# Minibinder interface with an AtuA-like ferredoxin-fold protein

The binder covers a stretch of β-sheet, a short helix and a loop near the C-terminus of its target, a bacterial AtuA-like ferredoxin-fold domain-containing protein. This surface mixes hydrophobic side chains with basic ones, and the 68-residue minibinder lays two helices across it. Every structure and binding outcome here is computed, and nothing has been measured.

Target sequence: MPNASEVWEVLPLYRVVQARSGDKGDAVDISVFSPNKEVHEALRVELTPERVKAHFGDYVKGSVSRFEVPNLFAFKFVCKDALGGGGAGSLRSDNLGKSFSANLLRMSVNLPVKFASQSKIFSR

Starting binder: PRREYTEEEQYEFQQQVFEEFKKAEKRIRKRWEEKYGPLTPELEDEMDDEIDDARLDIFWEWVNMLTQ

In silico complex, binder last:
């Protein structure tokens, strides 16, 4: 009955998490920060390296690896052979490195609708 | 593959992150209050945005360090 009592929707990540990205050599690092454990655990299932690679398409020609820091509710994606590694040609020259996290935040995932508007990390 | 952390280790670095949050908030609030005096609600909102950005920077640095 859990599924019958909870409404799930396809939500863009920017409604749910915060993110930052930067260059690391020939790769782009993208960190994704969930506001709490419940969101983090749902995204462990929904936000896979395979889906992130598919989302970026030709912008990421190499592998995507995912690392976790569970107590900080964080994932780190390392995207190999990203266009320009944050340099020239990255996402058509409008933003260095930073545009990868903004781009990722537009990706949609299937989540409980109650997670919407919970993008603030650790309100302690 | 990176090292797995025990629950105790994870708790300890989580506490250090919280301490850095508190220090950053205190420094930012002090700077705003020195510059503007008592803050209006609009200035408080702008200061809070800077605090949130600083917390995100702290998370970013910790995650990078822990996932080398």
């Amino acid at each position: 009955m859990p599924n019958a009592s909870e409404v799930w929707e396809v939500l863009p990540l920017y409604r749910v998490v915060q993110a930052r990205s930067g260059d690391k050599g020939d790769a782009v690092d993208i960190s994704v920060f969930s506001p709490n454990k419940e969101v983090h655990e749902a995204l462990r299932v929904e936000l896979t390296p395979e889906r992130v690679k598919a989302h970026f398409g030709d912008y990421v020609k190499g592998s995507v690896s995912r690392f976790e820091v569970p107590n900080l509710f964080a994932f780190k994606f390392v995207c190999k052979d990203a266009l320009g590694g944050g340099g020239a040609g990255s996402l058509r020259s409008d933003n260095l490195g930073k545009s990868f996290s903004a781009n990722l935040l537009r990706m949609s995932v299937n989540l409980p609708v109650k997670f919407a508007s919970q993008s603030k990390i650790f309100s302690r | 593959p990176r090292r797995e952390y025990t629950e105790e280790e994870q708790y300890e670095f989580q506490q250090q992150v919280f301490e850095e949050f508190k220090k950053a908030e205190k420094r930012i609030r002090k700077r705003w209050e020195e510059k503007y005096g008592p803050l209006t609600p609009e200035l408080e909102d702008e200061m809070d945005d800077e605090i949130d950005d600083a917390r995100l920077d702290i998370f970013w640095e910790w995650v990078n360090m822990l996932t080398q």

Each candidate is built on the current lead, initially the starting binder, and its substitutions carry forward only if it becomes the new lead.

## The sheet face and the short helix

Scoring of Arg2→Lys + Gln10→Ala + Trp60→Ser places its predicted binding below the current lead. In the lead, binder Trp60 spreads across target Arg20, Ser21, Gly22, Asp29 and Ser31, while binder Arg2 and Gln10 meet target Phe67 and Asn71. Serine cannot cover the same area as an indole ring, a plausible cause, but the candidate has no reliable pose to confirm it.

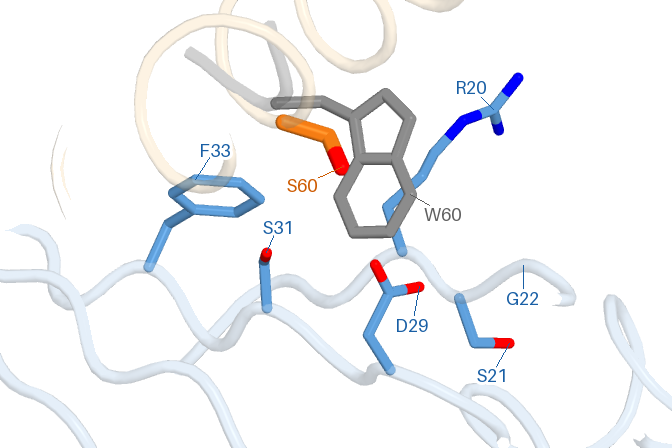
Trp60→Ser near target Arg20, Asp29 and Ser31, with the old side chain gray, the new one orange and target residues blue. Throughout, dashed lines are the polar contacts of just the one model drawn; the text follows the consensus of the predictions, so the two can differ.

The Gln10→Leu + Phe18→Glu + Asp53→Lys variant should bind far less tightly than the current lead. Its placement is also uncertain. Binder Asp53 forms a salt bridge with target Arg20 in the lead, so lysine may bring repulsion, and glutamate replaces a ring that lies against target Phe122 and Arg124.

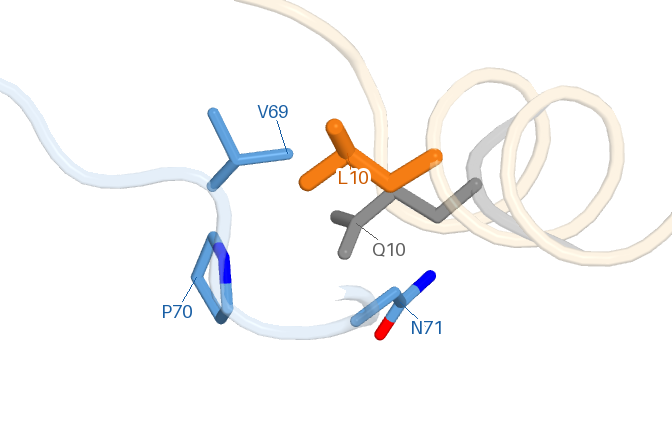
Gln10→Leu beside target Val69, Pro70 and Asn71.

With Gln10→Leu + Gln14→Arg + Phe59→Leu, the binder is predicted to grip the target far better, and it becomes the current lead. Binder Leu10 stays against target Asn71 without the earlier backbone hydrogen bond, and binder Arg14 only grazes its neighbors. Binder Leu59 keeps target Phe33 and Phe122 from the phenylalanine's wider set of partners. Leucine may fit this hydrophobic patch more comfortably, though the contacts do not explain so large a gain.

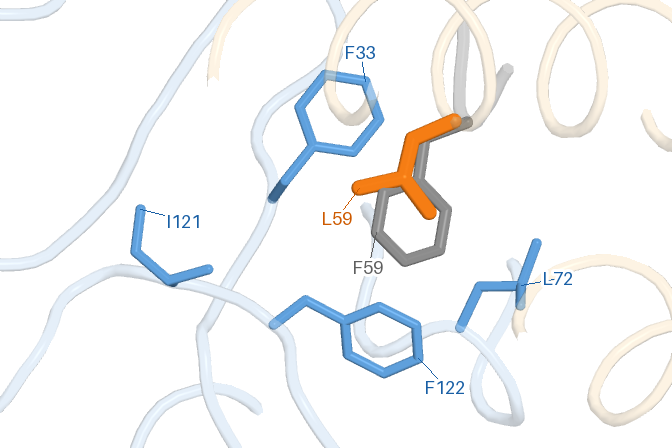
Phe59→Leu among target Phe33, Leu72, Ile121 and Phe122.

For Asn64→Gly + Leu66→Phe, predicted affinity is about that of the current lead, which stays. Glycine gives up a hydrogen bond to target Lys76, while phenylalanine keeps target Val69 and adds Leu72. The two effects may cancel, or both may be small.

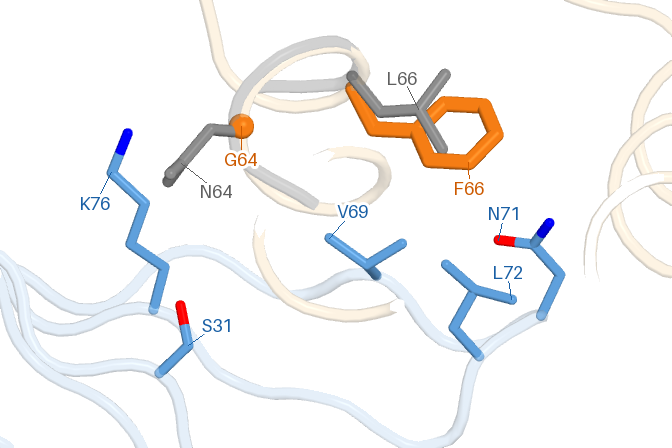
Leu66→Phe + Asn64→Gly near target Val69, Leu72 and Lys76.

With Phe18→Trp + Arg55→Ile + Val63→Tyr in place, the binder is expected to fall far short of the current lead. Binder Tyr63 adds a hydrogen bond to target Asp29, and binder Ile55 reaches target Phe122. However, binder Trp18 loses target Phe122 and Arg124, and binder Asp53 loses its bonds to target Arg20. The larger rings may disturb how the helices sit.

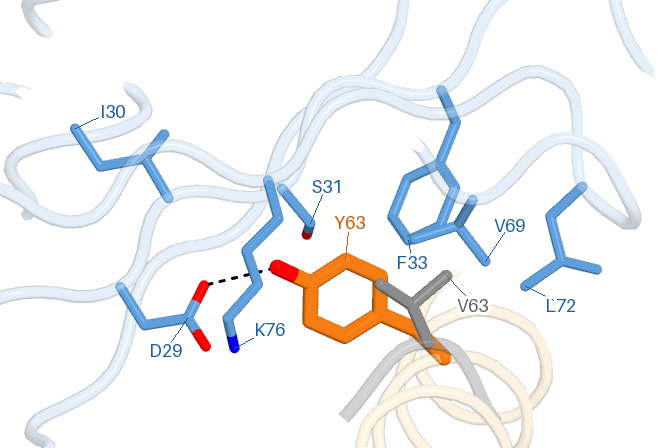
Val63→Tyr among target Asp29, Ser31, Phe33, Val69 and Lys76.

## Around target Arg20 and the neighboring strands

Scoring of Arg2→Leu + Trp60→Gln puts modelled binding below the current lead. Binder Leu2 exchanges a hydrogen bond to the backbone of target Glu68 for contact with target Val69. Binder Gln60 retains only target Arg20, so the uncovered sheet is the likelier cost.

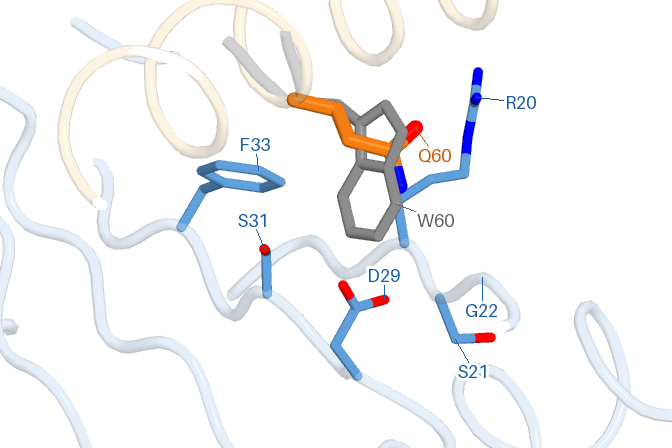
Trp60→Gln over target Arg20, Ser21, Gly22, Asp29 and Ser31.

The Phe21→Tyr + Trp60→His variant should bind much less tightly than the current lead. Binder His60 touches target Arg20 and Ser21 and hydrogen-bonds to Ser31, but no longer reaches Gly22 or Asp29. Binder Tyr21 only brushes target Phe122. A smaller aromatic ring seems a poor stand-in for tryptophan, although the tyrosine may share responsibility.

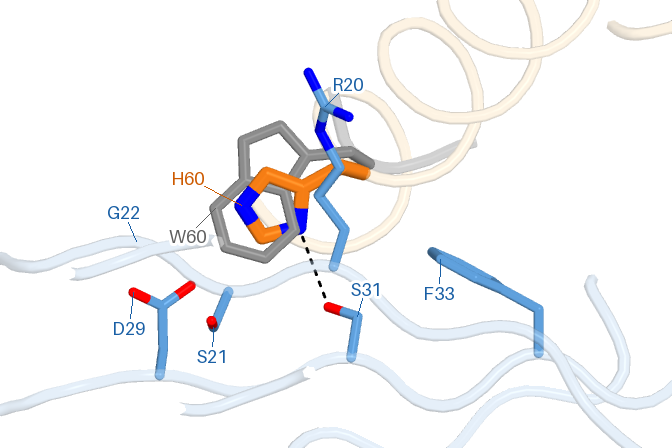
Trp60→His near target Arg20, Ser21 and Ser31.

With Arg14→Lys + Val63→Ile + Leu66→Glu, the predicted grip on the target is worse. Binder Lys14 makes only faint contacts, and binder Ile63 trades target Lys76 for Ser31 and Leu72. Binder Glu66 still meets target Val69, but a charge beside that hydrocarbon side chain is probably unfavorable.

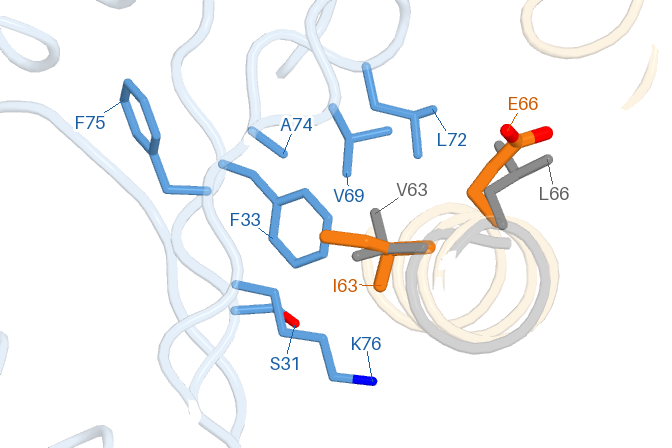
Val63→Ile + Leu66→Glu near target Phe33, Val69, Leu72 and Lys76.

## The C-terminal loop

For Arg14→Trp + Phe18→Trp + Phe21→Arg, computed affinity is lower than in the current lead. Binder Trp14 settles against target Leu72, but binder positions 18 and 21 lose steady contact with the target. Binder Leu59 also leaves target Phe122, and stripping that ring of partners may explain the drop.

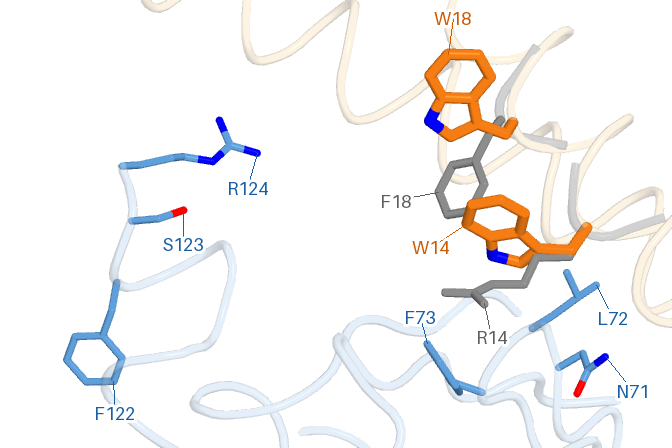
Arg14→Trp + Phe18→Trp near target Leu72, Phe122 and Arg124.

With Arg14→Tyr + Phe21→Val + Leu59→Met in place, the binder is predicted to underperform the current lead. Binder Tyr14 meets target Leu72 and Phe122, and binder Met59 adds target Ile121. Against these gains, binder Val21 falls short of target Phe122 and binder Trp60 loses target Asp29. No single cause stands out.

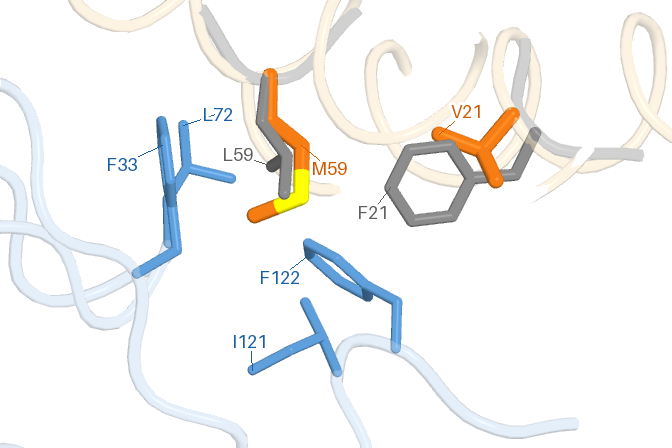
Leu59→Met + Phe21→Val near target Phe33, Ile121 and Phe122.

Scoring of Asp52→Asn + Leu66→Ile places its predicted binding above the current lead, and it takes over. Binder Asp52 simply rests against target Ile121, whereas Asn52 hydrogen-bonds to that residue's backbone and to target Gln18. An amide can donate hydrogen bonds as well as accept them, which may help secure the loop, and binder Phe21, Arg55 and Leu56 now also meet target Ile121. Binder Ile66 keeps target Val69, so asparagine is the more likely contributor.

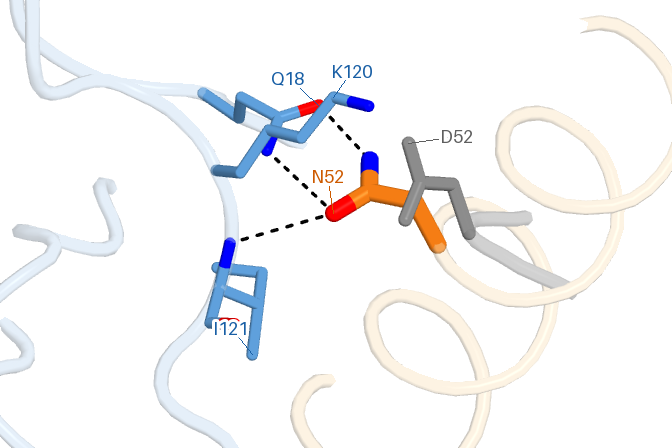
Asp52→Asn beside target Gln18, Lys120 and Ile121.

The Phe18→Ala + Phe21→Ala + Leu59→Thr variant should bind less tightly than the current lead. Neither alanine holds a target contact, and binder Thr59 keeps target Phe33 and Leu72 but loses Ile121 and Phe122. Shrinking these side chains together probably leaves the loop's hydrophobic residues poorly covered.

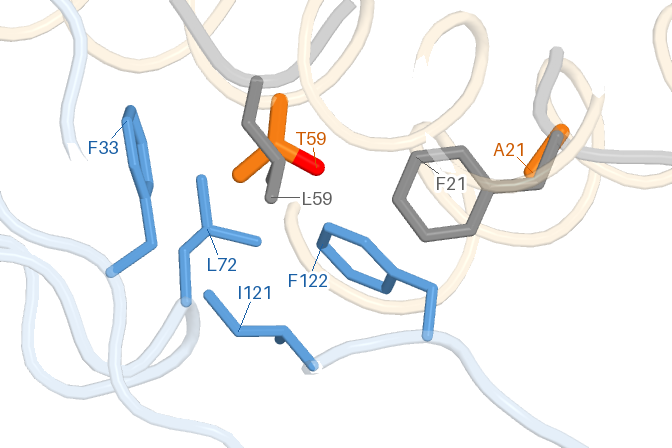
Leu59→Thr + Phe21→Ala near target Phe33, Leu72, Ile121 and Phe122.

## The edges of the interface

With Phe21→Tyr + Asp57→Glu + Thr67→Ser, the modelled grip is far worse. Binder Glu57 preserves the salt bridge to target Arg20, and binder Ser67 keeps the hydrogen bond to target Lys76 but loses threonine's nonpolar contact. Binder Tyr21 only skims target Ile121 and Phe122, and binder Arg14 and Phe18 let go of target Arg124. Both Tyr21 candidates fare badly, hinting that its hydroxyl is poorly accommodated.

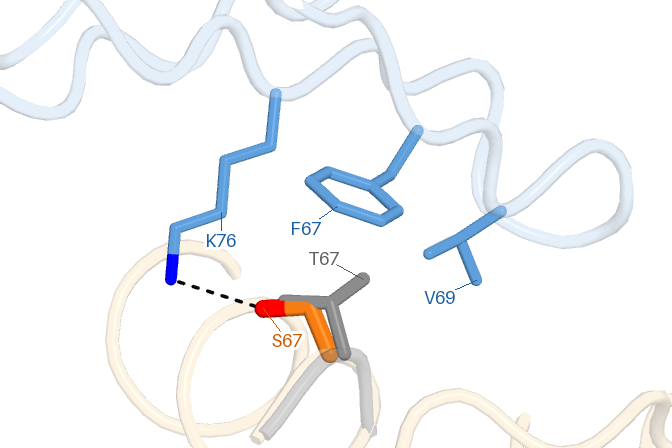
Thr67→Ser near target Phe67, Val69 and Lys76.

For Leu10→Asn + Arg55→Met, predicted affinity is roughly unchanged, and the current lead stays. Binder Asn10 remains against target Asn71 without the backbone hydrogen bond that Leu10 makes in this lead, and binder Met55 has only a light touch on target Ile121. Position 10 apparently need not be hydrophobic.

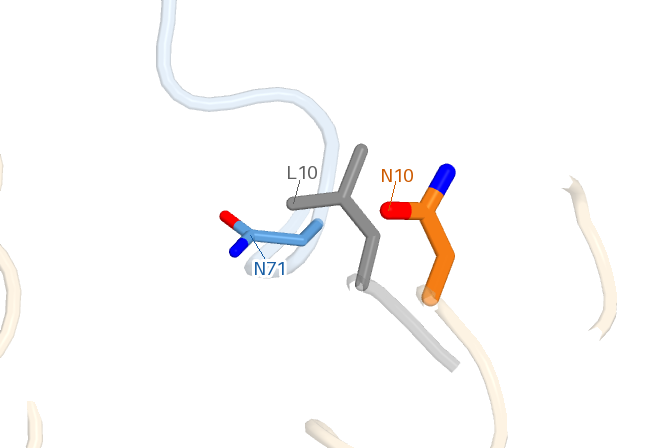
Leu10→Asn beside target Asn71, with the old binder laid onto the new pose.

With Glu12→Arg + Phe21→Gln + Arg55→Tyr in place, the binder is predicted to outperform the current lead and replaces it. Binder position 12 has no steady target contact before or after. Binder Gln21 gives up target Ile121 and Phe122, but Tyr55 covers both, where arginine met only Ile121. Binder Phe18 also leaves the loop, while Glu25 meets target Phe122 and Glu44 forms a salt bridge with target Arg124. The loop appears to shift toward the binder's second helix, where Tyr55 may take over the role of Phe21.

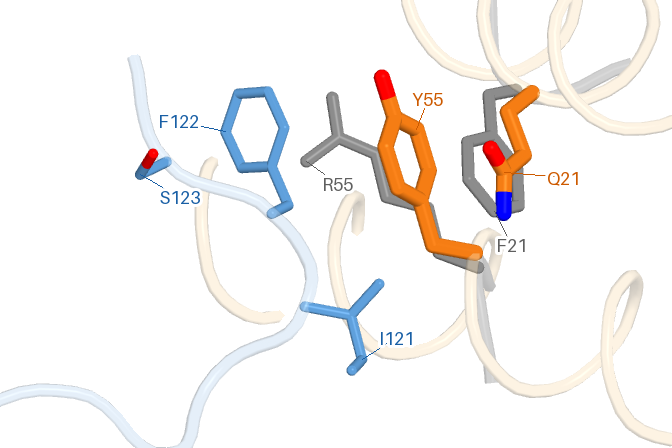
Arg55→Tyr + Phe21→Gln beside target Ile121, Phe122 and Ser123.

The Leu10→Ile + Glu25→Asp + Glu44→Phe variant should bind far less tightly than the current lead. Binder Ile10 still touches target Asn71 but lacks the backbone hydrogen bond, and the shorter Asp25 misses target Phe122. Binder Phe44 makes no lasting contact, and the salt bridges from binder positions 44, 45 and 48 to target Arg124 all disappear. Losing this acidic cluster is a likely cause, despite a new bridge from binder Asp48 to target Lys120.

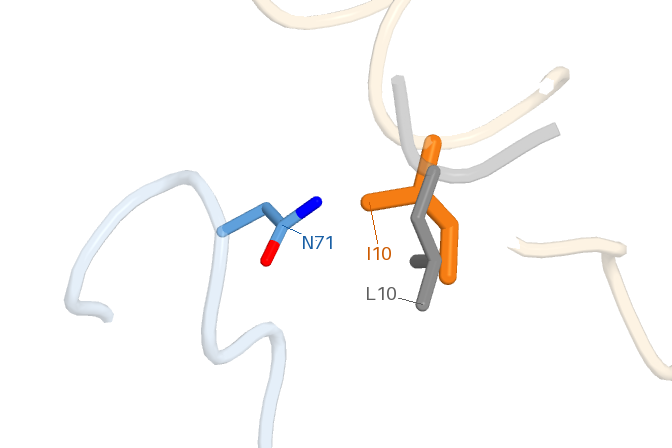
Leu10→Ile beside target Asn71.

## The second helix across the sheet

Scoring of Leu10→Phe + Leu59→Ile + Trp60→Lys places predicted binding far below the current lead. Binder Phe10 adds target Val69, but Ile59 keeps only target Phe33. Binder Lys60 forms a salt bridge with target Asp29 while abandoning Gly22, Ser31 and Phe33. The charge pair seems unable to replace the indole's broad coverage, and binder Glu25 and Glu44 also lose the loop.

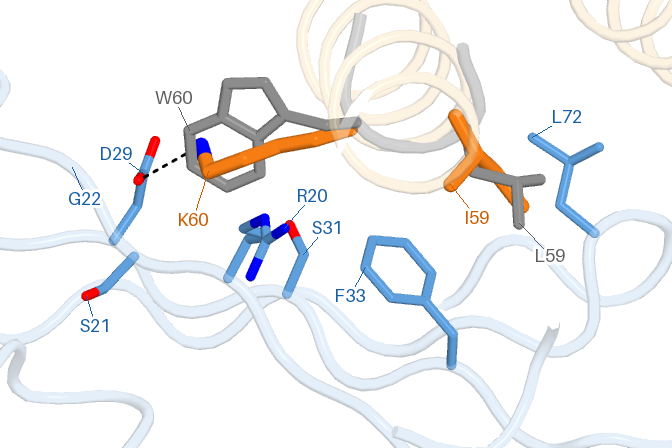
Trp60→Lys + Leu59→Ile near target Arg20, Asp29, Phe33 and Leu72.

With Leu59→Val + Thr67→Gln, the binder is expected to grip far worse. Binder Val59 loses target Ile121. Binder Gln67 leaves target Lys76 for Phe67, Val69 and the backbone of Glu68, while binder Trp60 slips off target Gly22 and Ser31. Either substitution could unsettle the helix on the sheet.

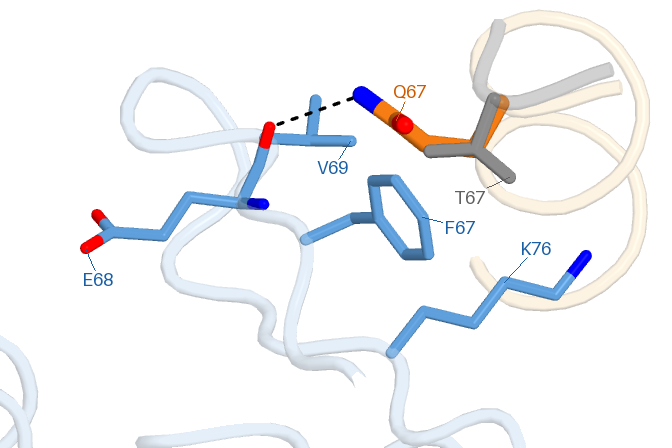
Thr67→Gln near target Phe67, Glu68, Val69 and Lys76.

## The whole interface

The best design overall is the lead formed by Glu12→Arg + Phe21→Gln + Arg55→Tyr, which also carries Gln10→Leu + Gln14→Arg + Phe59→Leu and Asp52→Asn + Leu66→Ile. Its predicted binding is far better than the starting binder's, and its interface is modelled with confidence.

Final binder: PRREYTEEELYRFRQQVFEEQKKAEKRIRKRWEEKYGPLTPELEDEMDDEINDAYLDILWEWVNMITQ

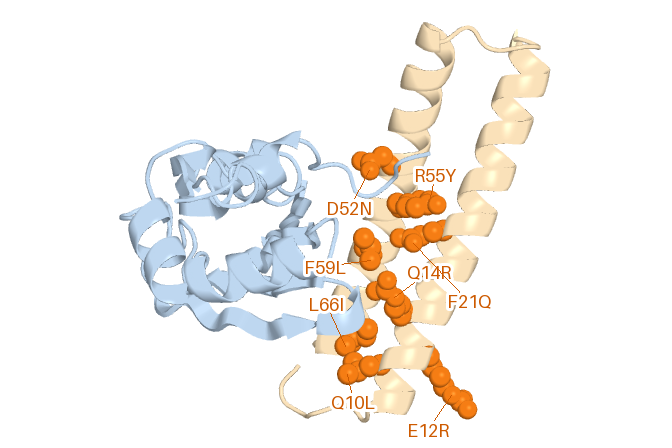
The final complex, with the target pale blue, the binder pale orange and side chains that differ from the start as orange spheres.

Because substitutions come in groups, preferences at single positions are inferences. On the sheet, the predictions favor a broad Trp60 beside target Arg20, with binder Asp53 and Asp57 nearby. They favor Leu59 among target Phe33, Leu72 and Ile121, compact hydrophobic residues at binder positions 63 and 66 against target Val69, and Thr67 against target Lys76.

At the loop, they favor a hydrogen-bonding amide at binder position 52, an aromatic ring at 55 over target Ile121 and Phe122, and acids at 44, 45 and 48 around target Arg124. Binder Phe21 appears dispensable with Tyr55 present.

The predictions argue against replacing binder Trp60, putting methionine or β-branched residues at 59, placing tyrosine at 21, or removing the acids that face target Arg20 and Arg124.